A binder for this acyl carrier protein from Chloroflexota must cover a mostly helical surface where greasy side chains lie among small polar groups and charges. The chemical problem is to shield the greasy parts from water without leaving polar ones short of partners. Every structure and binding effect described here is computed, not measured.

Target sequence: MKRADLRRIVADVLEIDPELLQSGTDLTQIETFNSVAVLTLMIELDMQAGVKMLPEEASKLRLYGDIERVVERHGFELSD

The starting design, a 69-residue minibinder: SSNSSEEERFRRQVRRLVRRLVRANKNGEDPMEVLEQAEAEADDGDPQFKQFVATLKEIYKEVEEALAQ

Its first helix runs along the target's V36, I43 and M47, its second touches V36, and its third covers the stretch from N34 to I43 along with P55, A58 and S59. Each mutant is made from the best design so far and compared with it. Swapped positions are always the binder's.

The first mutant swaps A to L at position 66, beside target S59, and L to W at position 67, against target N34 and S35. What are these swaps likely to do to binding?

Result: Likely diminish it. L66 still meets S59 and W67 adds target F33 and V38, but binder V63 loses V38. The added bulk may crowd this end of the helix, though neither swap can be blamed alone.

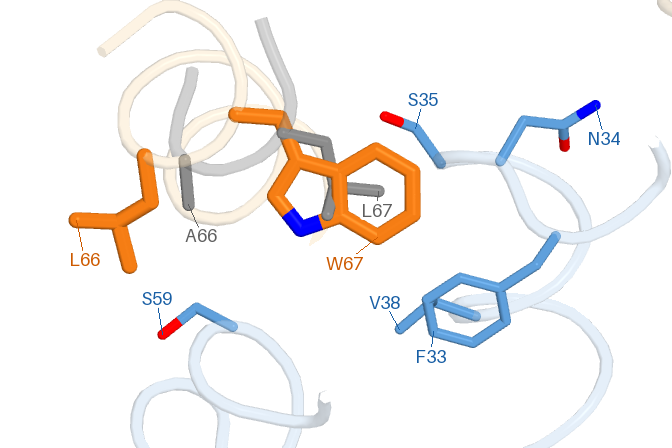
L to W at 67 and A to L at 66 near target F33, N34, S35, V38 and S59, with old side chains gray, new ones orange and target residues blue. Each close-up shows one of several predicted models, with close polar atoms joined by dashes; some don't hold up in repeat predictions, and the text doesn't count them.

Binder L56 rests against target L39 and I43. Does L to F at position 56 weaken or strengthen the predicted association?

Result: Weakens it. F56 touches the same residues, so the contacts leave this unexplained. A rigid ring may fit this aliphatic patch less well.

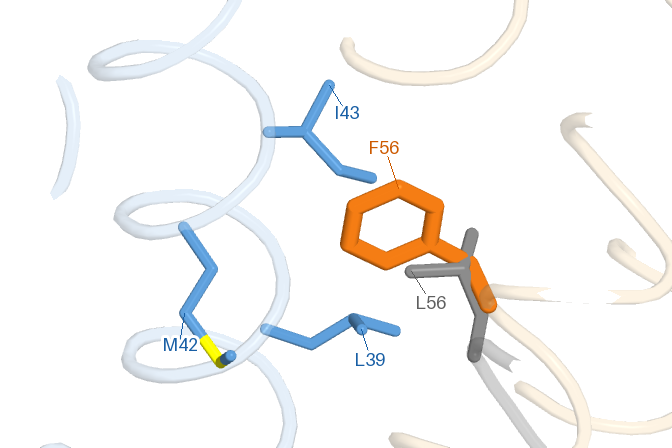
L to F at 56, with target L39, M42 and I43.

Binder V22 grazes target T40, and A66 sits against target S59. Does V to A at position 22, with A to S at position 66, give the target a stronger partner?

Result: No, a roughly equivalent one is predicted. A22 has no lasting contact, while S66 adds a hydrogen bond to the S59 backbone. The effects may be small or may cancel.

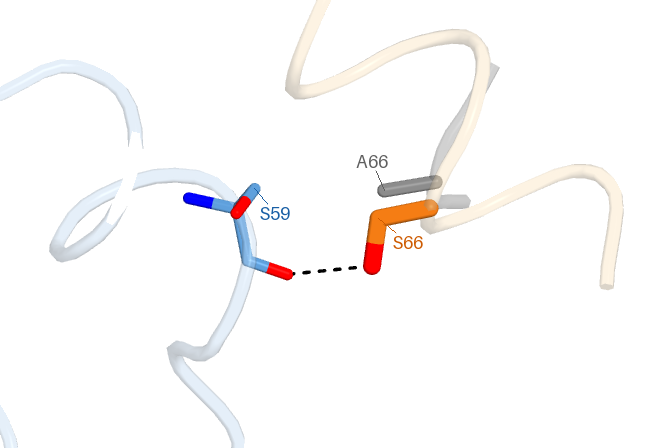
A to S at 66, with target S59.

Binder L67 lies against target N34 and S35. Up, down, or flat: predicted binding after L to Y at position 67?

Result: Up, and the swap is kept. Y67 lies against target F33, V38, A58 and S59 and hydrogen-bonds to the backbone of A58, K60 and L61. Binder Y60 also gains a hydrogen bond to target S35. Tyrosine probably suits this pocket because its ring covers nonpolar surface while its hydroxyl reaches backbone groups.

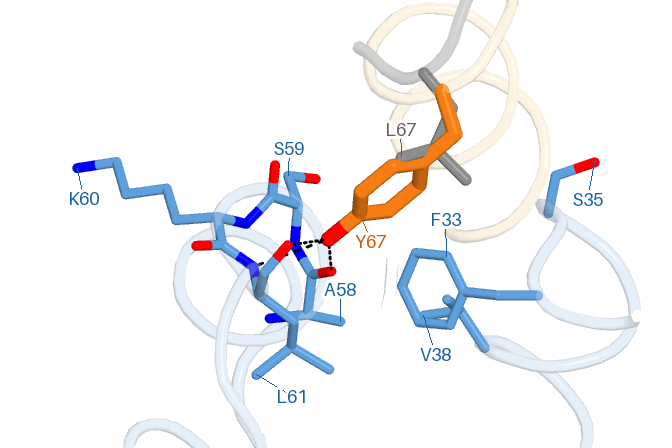
L to Y at 67, with target F33, V38, A58, S59, K60 and L61.

Binder R15 forms a salt bridge with target E44, and Y67 occupies the pocket just described. Is predicted binding increased, decreased, or unchanged by R to Y at position 15 with Y to R at position 67?

Result: Greatly decreased. Y15 hydrogen-bonds to E44 and touches target M47. R67 sits by target F33, N34 and S35, bonding to the F33 backbone instead of the A58 to L61 stretch. Vacating the pocket is a plausible cause, but the salt bridge goes too.

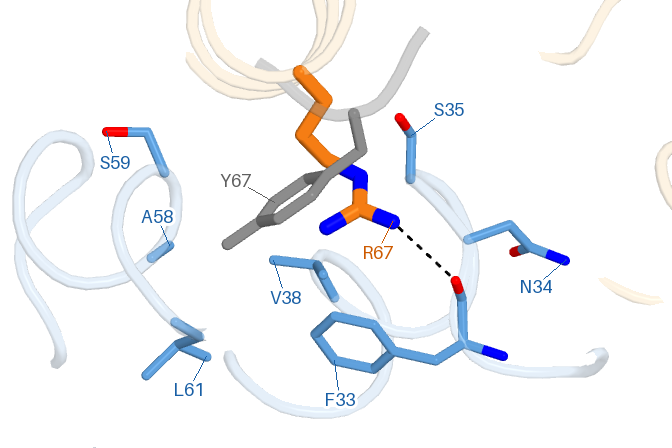
Y to R at 67, with target F33, N34, S35, V38, A58 and L61.

Binder V14, in the first helix, touches target M47. What is V to Y at position 14 likely to do to binding?

Result: Likely diminish it. Y14 also reaches target I43, but hydrogen bonds from binder R11 to the target's M47 backbone and from binder N25 to target N34 disappear. The ring may nudge the helix out of place.

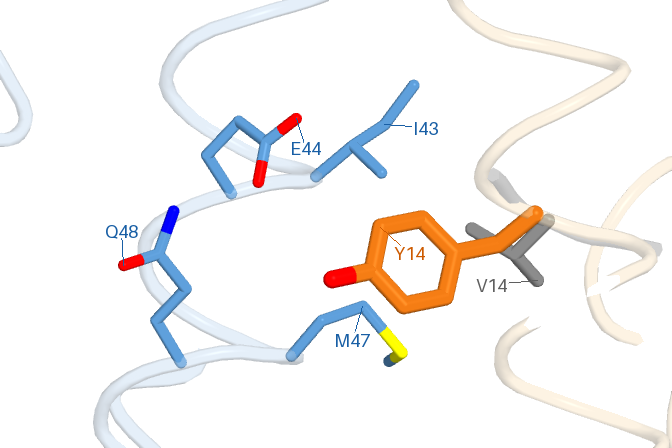
V to Y at 14, with target I43, E44, M47 and Q48.

Binder R15 still pairs with target E44, and Y67 still fills its pocket. Does R to E at position 15, with Y to E at position 67, weaken or strengthen the modelled association?

Result: Weakens it greatly. Binder E15 finds no stable partner and may be repelled by E44. E67 touches target N34 and hydrogen-bonds to S35, leaving the pocket empty. Either change could account for the loss.

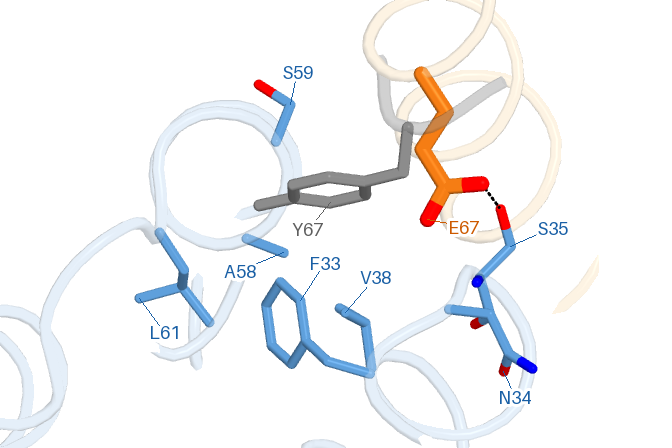
Y to E at 67, with target F33, N34, S35, V38, A58 and L61.

Binder L35, in the second helix, only brushes target L39. Does L to H at position 35 give the target a stronger partner?

Result: No, a far weaker one is predicted. H35 brushes L39 just as lightly, while binder N25 and Y60 lose their hydrogen bonds to the target. Direct contact explains little here. The leucine may support the binder's own core, where a polar ring would fit poorly.

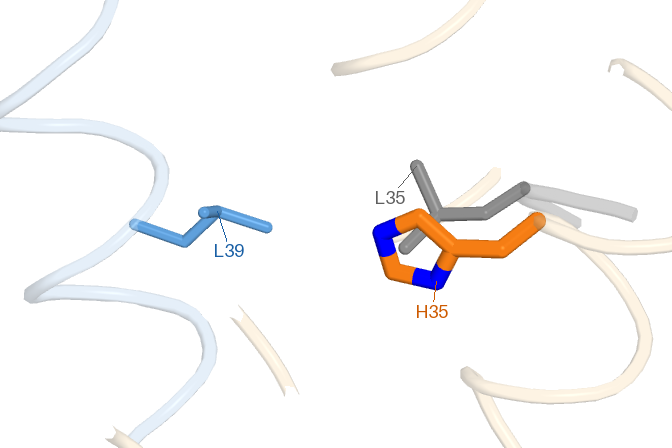
L to H at 35, with target L39.

Binder E62 leans on target P55. Up, down, or flat: predicted binding after E to I at position 62?

Result: Up, and this swap is carried forward. I62 makes only glancing contact with target P55 and S59, so packing does not explain the gain. Removing a negative charge near the target's E56 may help.

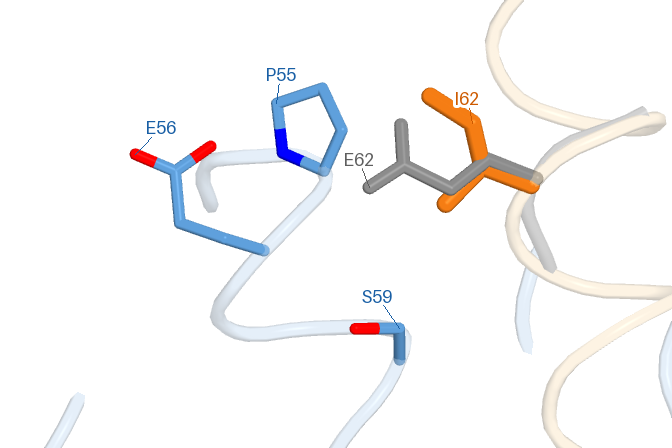
E to I at 62, with target P55, E56 and S59.

Binder N25 hydrogen-bonds to target N34 and touches V36. Classify the predicted effect of N to K at position 25 on binding as increased, decreased, or unchanged.

Result: Essentially unchanged. K25 loses the hydrogen bond but lies against both residues, and its long hydrocarbon stem may compensate.

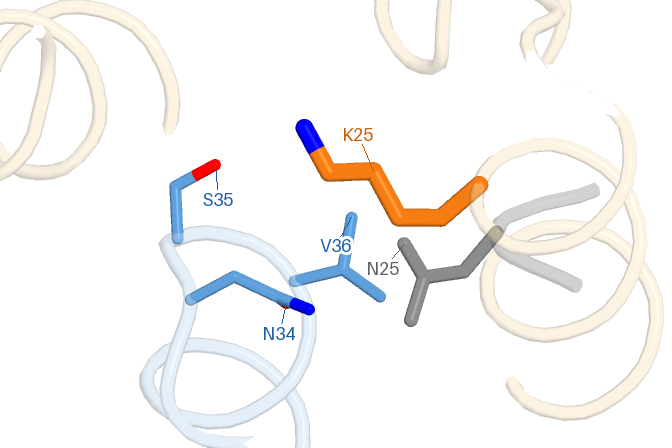
N to K at 25, with target N34, S35 and V36.

Binder V63 sits against target S35 and V38. What is V to I at position 63 likely to do to binding?

Result: Likely little or nothing. I63 extends to target L39 and A58, while binder Y60 exchanges its hydrogen bond to S35 for contact with V36. There seems to be room here, but filling it this way brings no clear benefit.

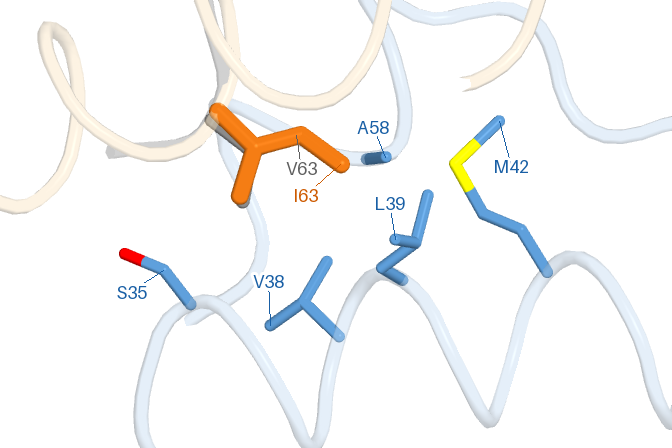
V to I at 63, with target S35, V38, L39, M42 and A58.

Binder L35 skims target L39, and A66 touches target S59. Does L to W at position 35, with A to P at position 66, weaken or strengthen the predicted association?

Result: Weakens it greatly. W35 presses more firmly on L39 and P66 keeps S59, but binder V63 slips off target S35. Proline tends to break helices and tryptophan may overfill the binder's core, so either could be responsible.

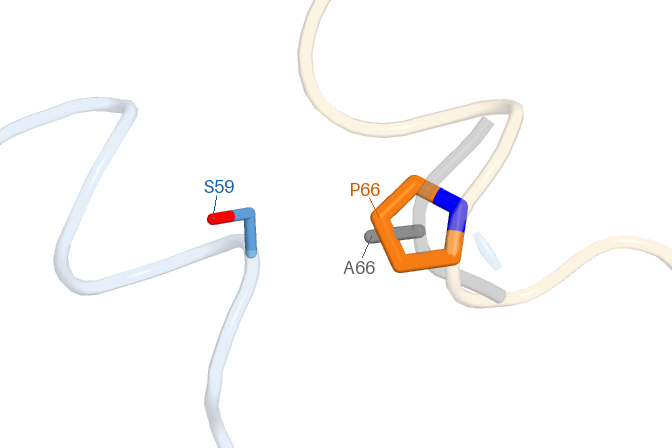
A to P at 66, with target S59.

Binder V14 rests on target M47. Does V to L at position 14 give the target a stronger partner?

Result: No, a weaker one is predicted. Like tyrosine, L14 reaches target I43 as well as M47. Extending toward I43 may strain the fit.

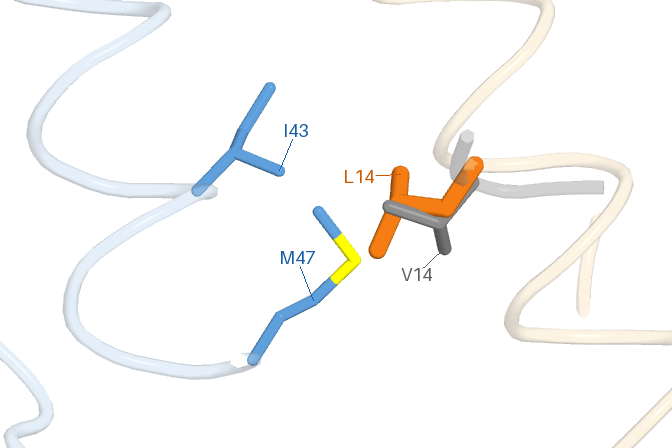
V to L at 14, with target I43 and M47.

Again V14 starts out against target M47. Up, down, or flat: predicted binding after V to I at position 14?

Result: About flat. I14 touches only M47. Isoleucine, like valine, branches next to the backbone, and the position seems to prefer that shape to leucine or tyrosine.

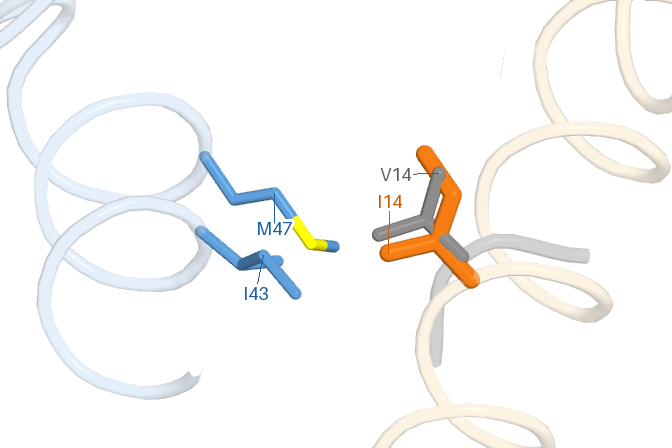
V to I at 14, with target I43 and M47.

Binder R11 touches target M47 and hydrogen-bonds to its backbone. Classify the predicted effect of R to E at position 11 as increased, decreased, or unchanged binding.

Result: Essentially unchanged. E11 keeps the contact but not the hydrogen bond, suggesting that neither this bond nor the positive charge matters much.

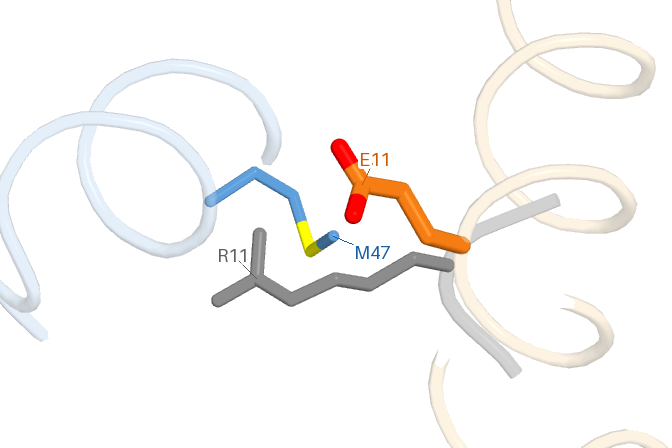
R to E at 11, with target M47.

Binder N25 meets target N34 and V36, and V63 meets target S35 and V38. What is N to D at position 25, with V to L at position 63, likely to do to binding?

Result: Likely enhance it, and both swaps are kept. D25 preserves asparagine's contacts. L63 adds target L39, A58 and S59, and its backbone hydrogen-bonds to S35. Binder Y67 gains a bond to the S59 backbone, while Y60 loses its bond to S35. Leucine may fit this hollow better than valine or isoleucine, but neither swap is tested alone.

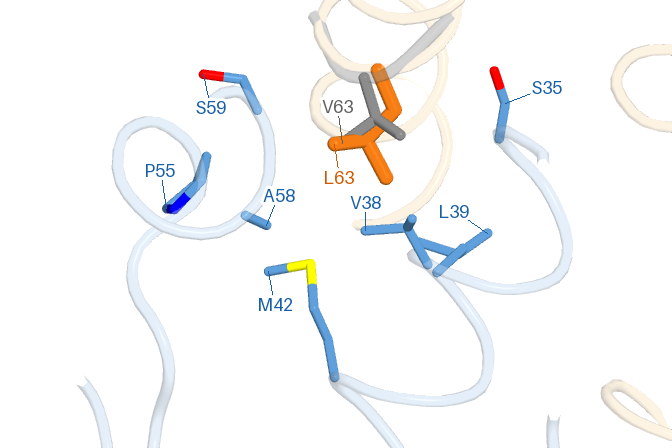
V to L at 63, with target S35, V38, L39, A58 and S59.

This mutant is the best overall, carrying D25, I62, L63 and Y67. It is predicted to bind far better than the starting design, and its interface is modelled with confidence.

Final sequence: SSNSSEEERFRRQVRRLVRRLVRADKNGEDPMEVLEQAEAEADDGDPQFKQFVATLKEIYKILEEAYAQ

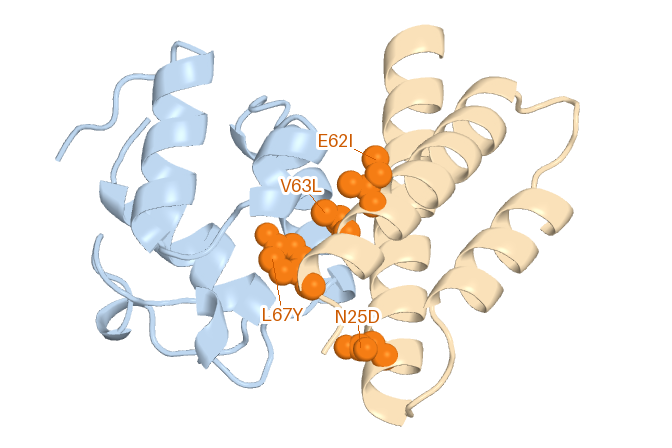
The final complex, with the target pale blue, the binder pale orange and side chains that differ from the start as orange spheres.

The predictions favor a binder whose third helix carries much of the interface. They favor tyrosine at 67, with its ring against target F33 and V38 and its hydroxyl at the A58 to L61 backbone. Leucine at 63 is favored in combination with aspartate at 25, isoleucine over glutamate at 62, and leucine over phenylalanine at 56. Binder I59 and Y60, never varied, complete the cover over target L39 and its neighbors.

On the first helix, the predictions favor valine or isoleucine at 14 against target M47, while positions 11 and 25 tolerate changes of charge. Binder V18 on target I43, P31 on V36 and the K26 salt bridge to target E15 persist but are untested. The predictions argue against leucine or tyrosine at 14 and histidine in place of binder L35. With less certainty, because these come in pairs, they also discourage charged residues at 67 with loss of R15, tryptophan at 35 with proline at 66, and added bulk at both 66 and 67.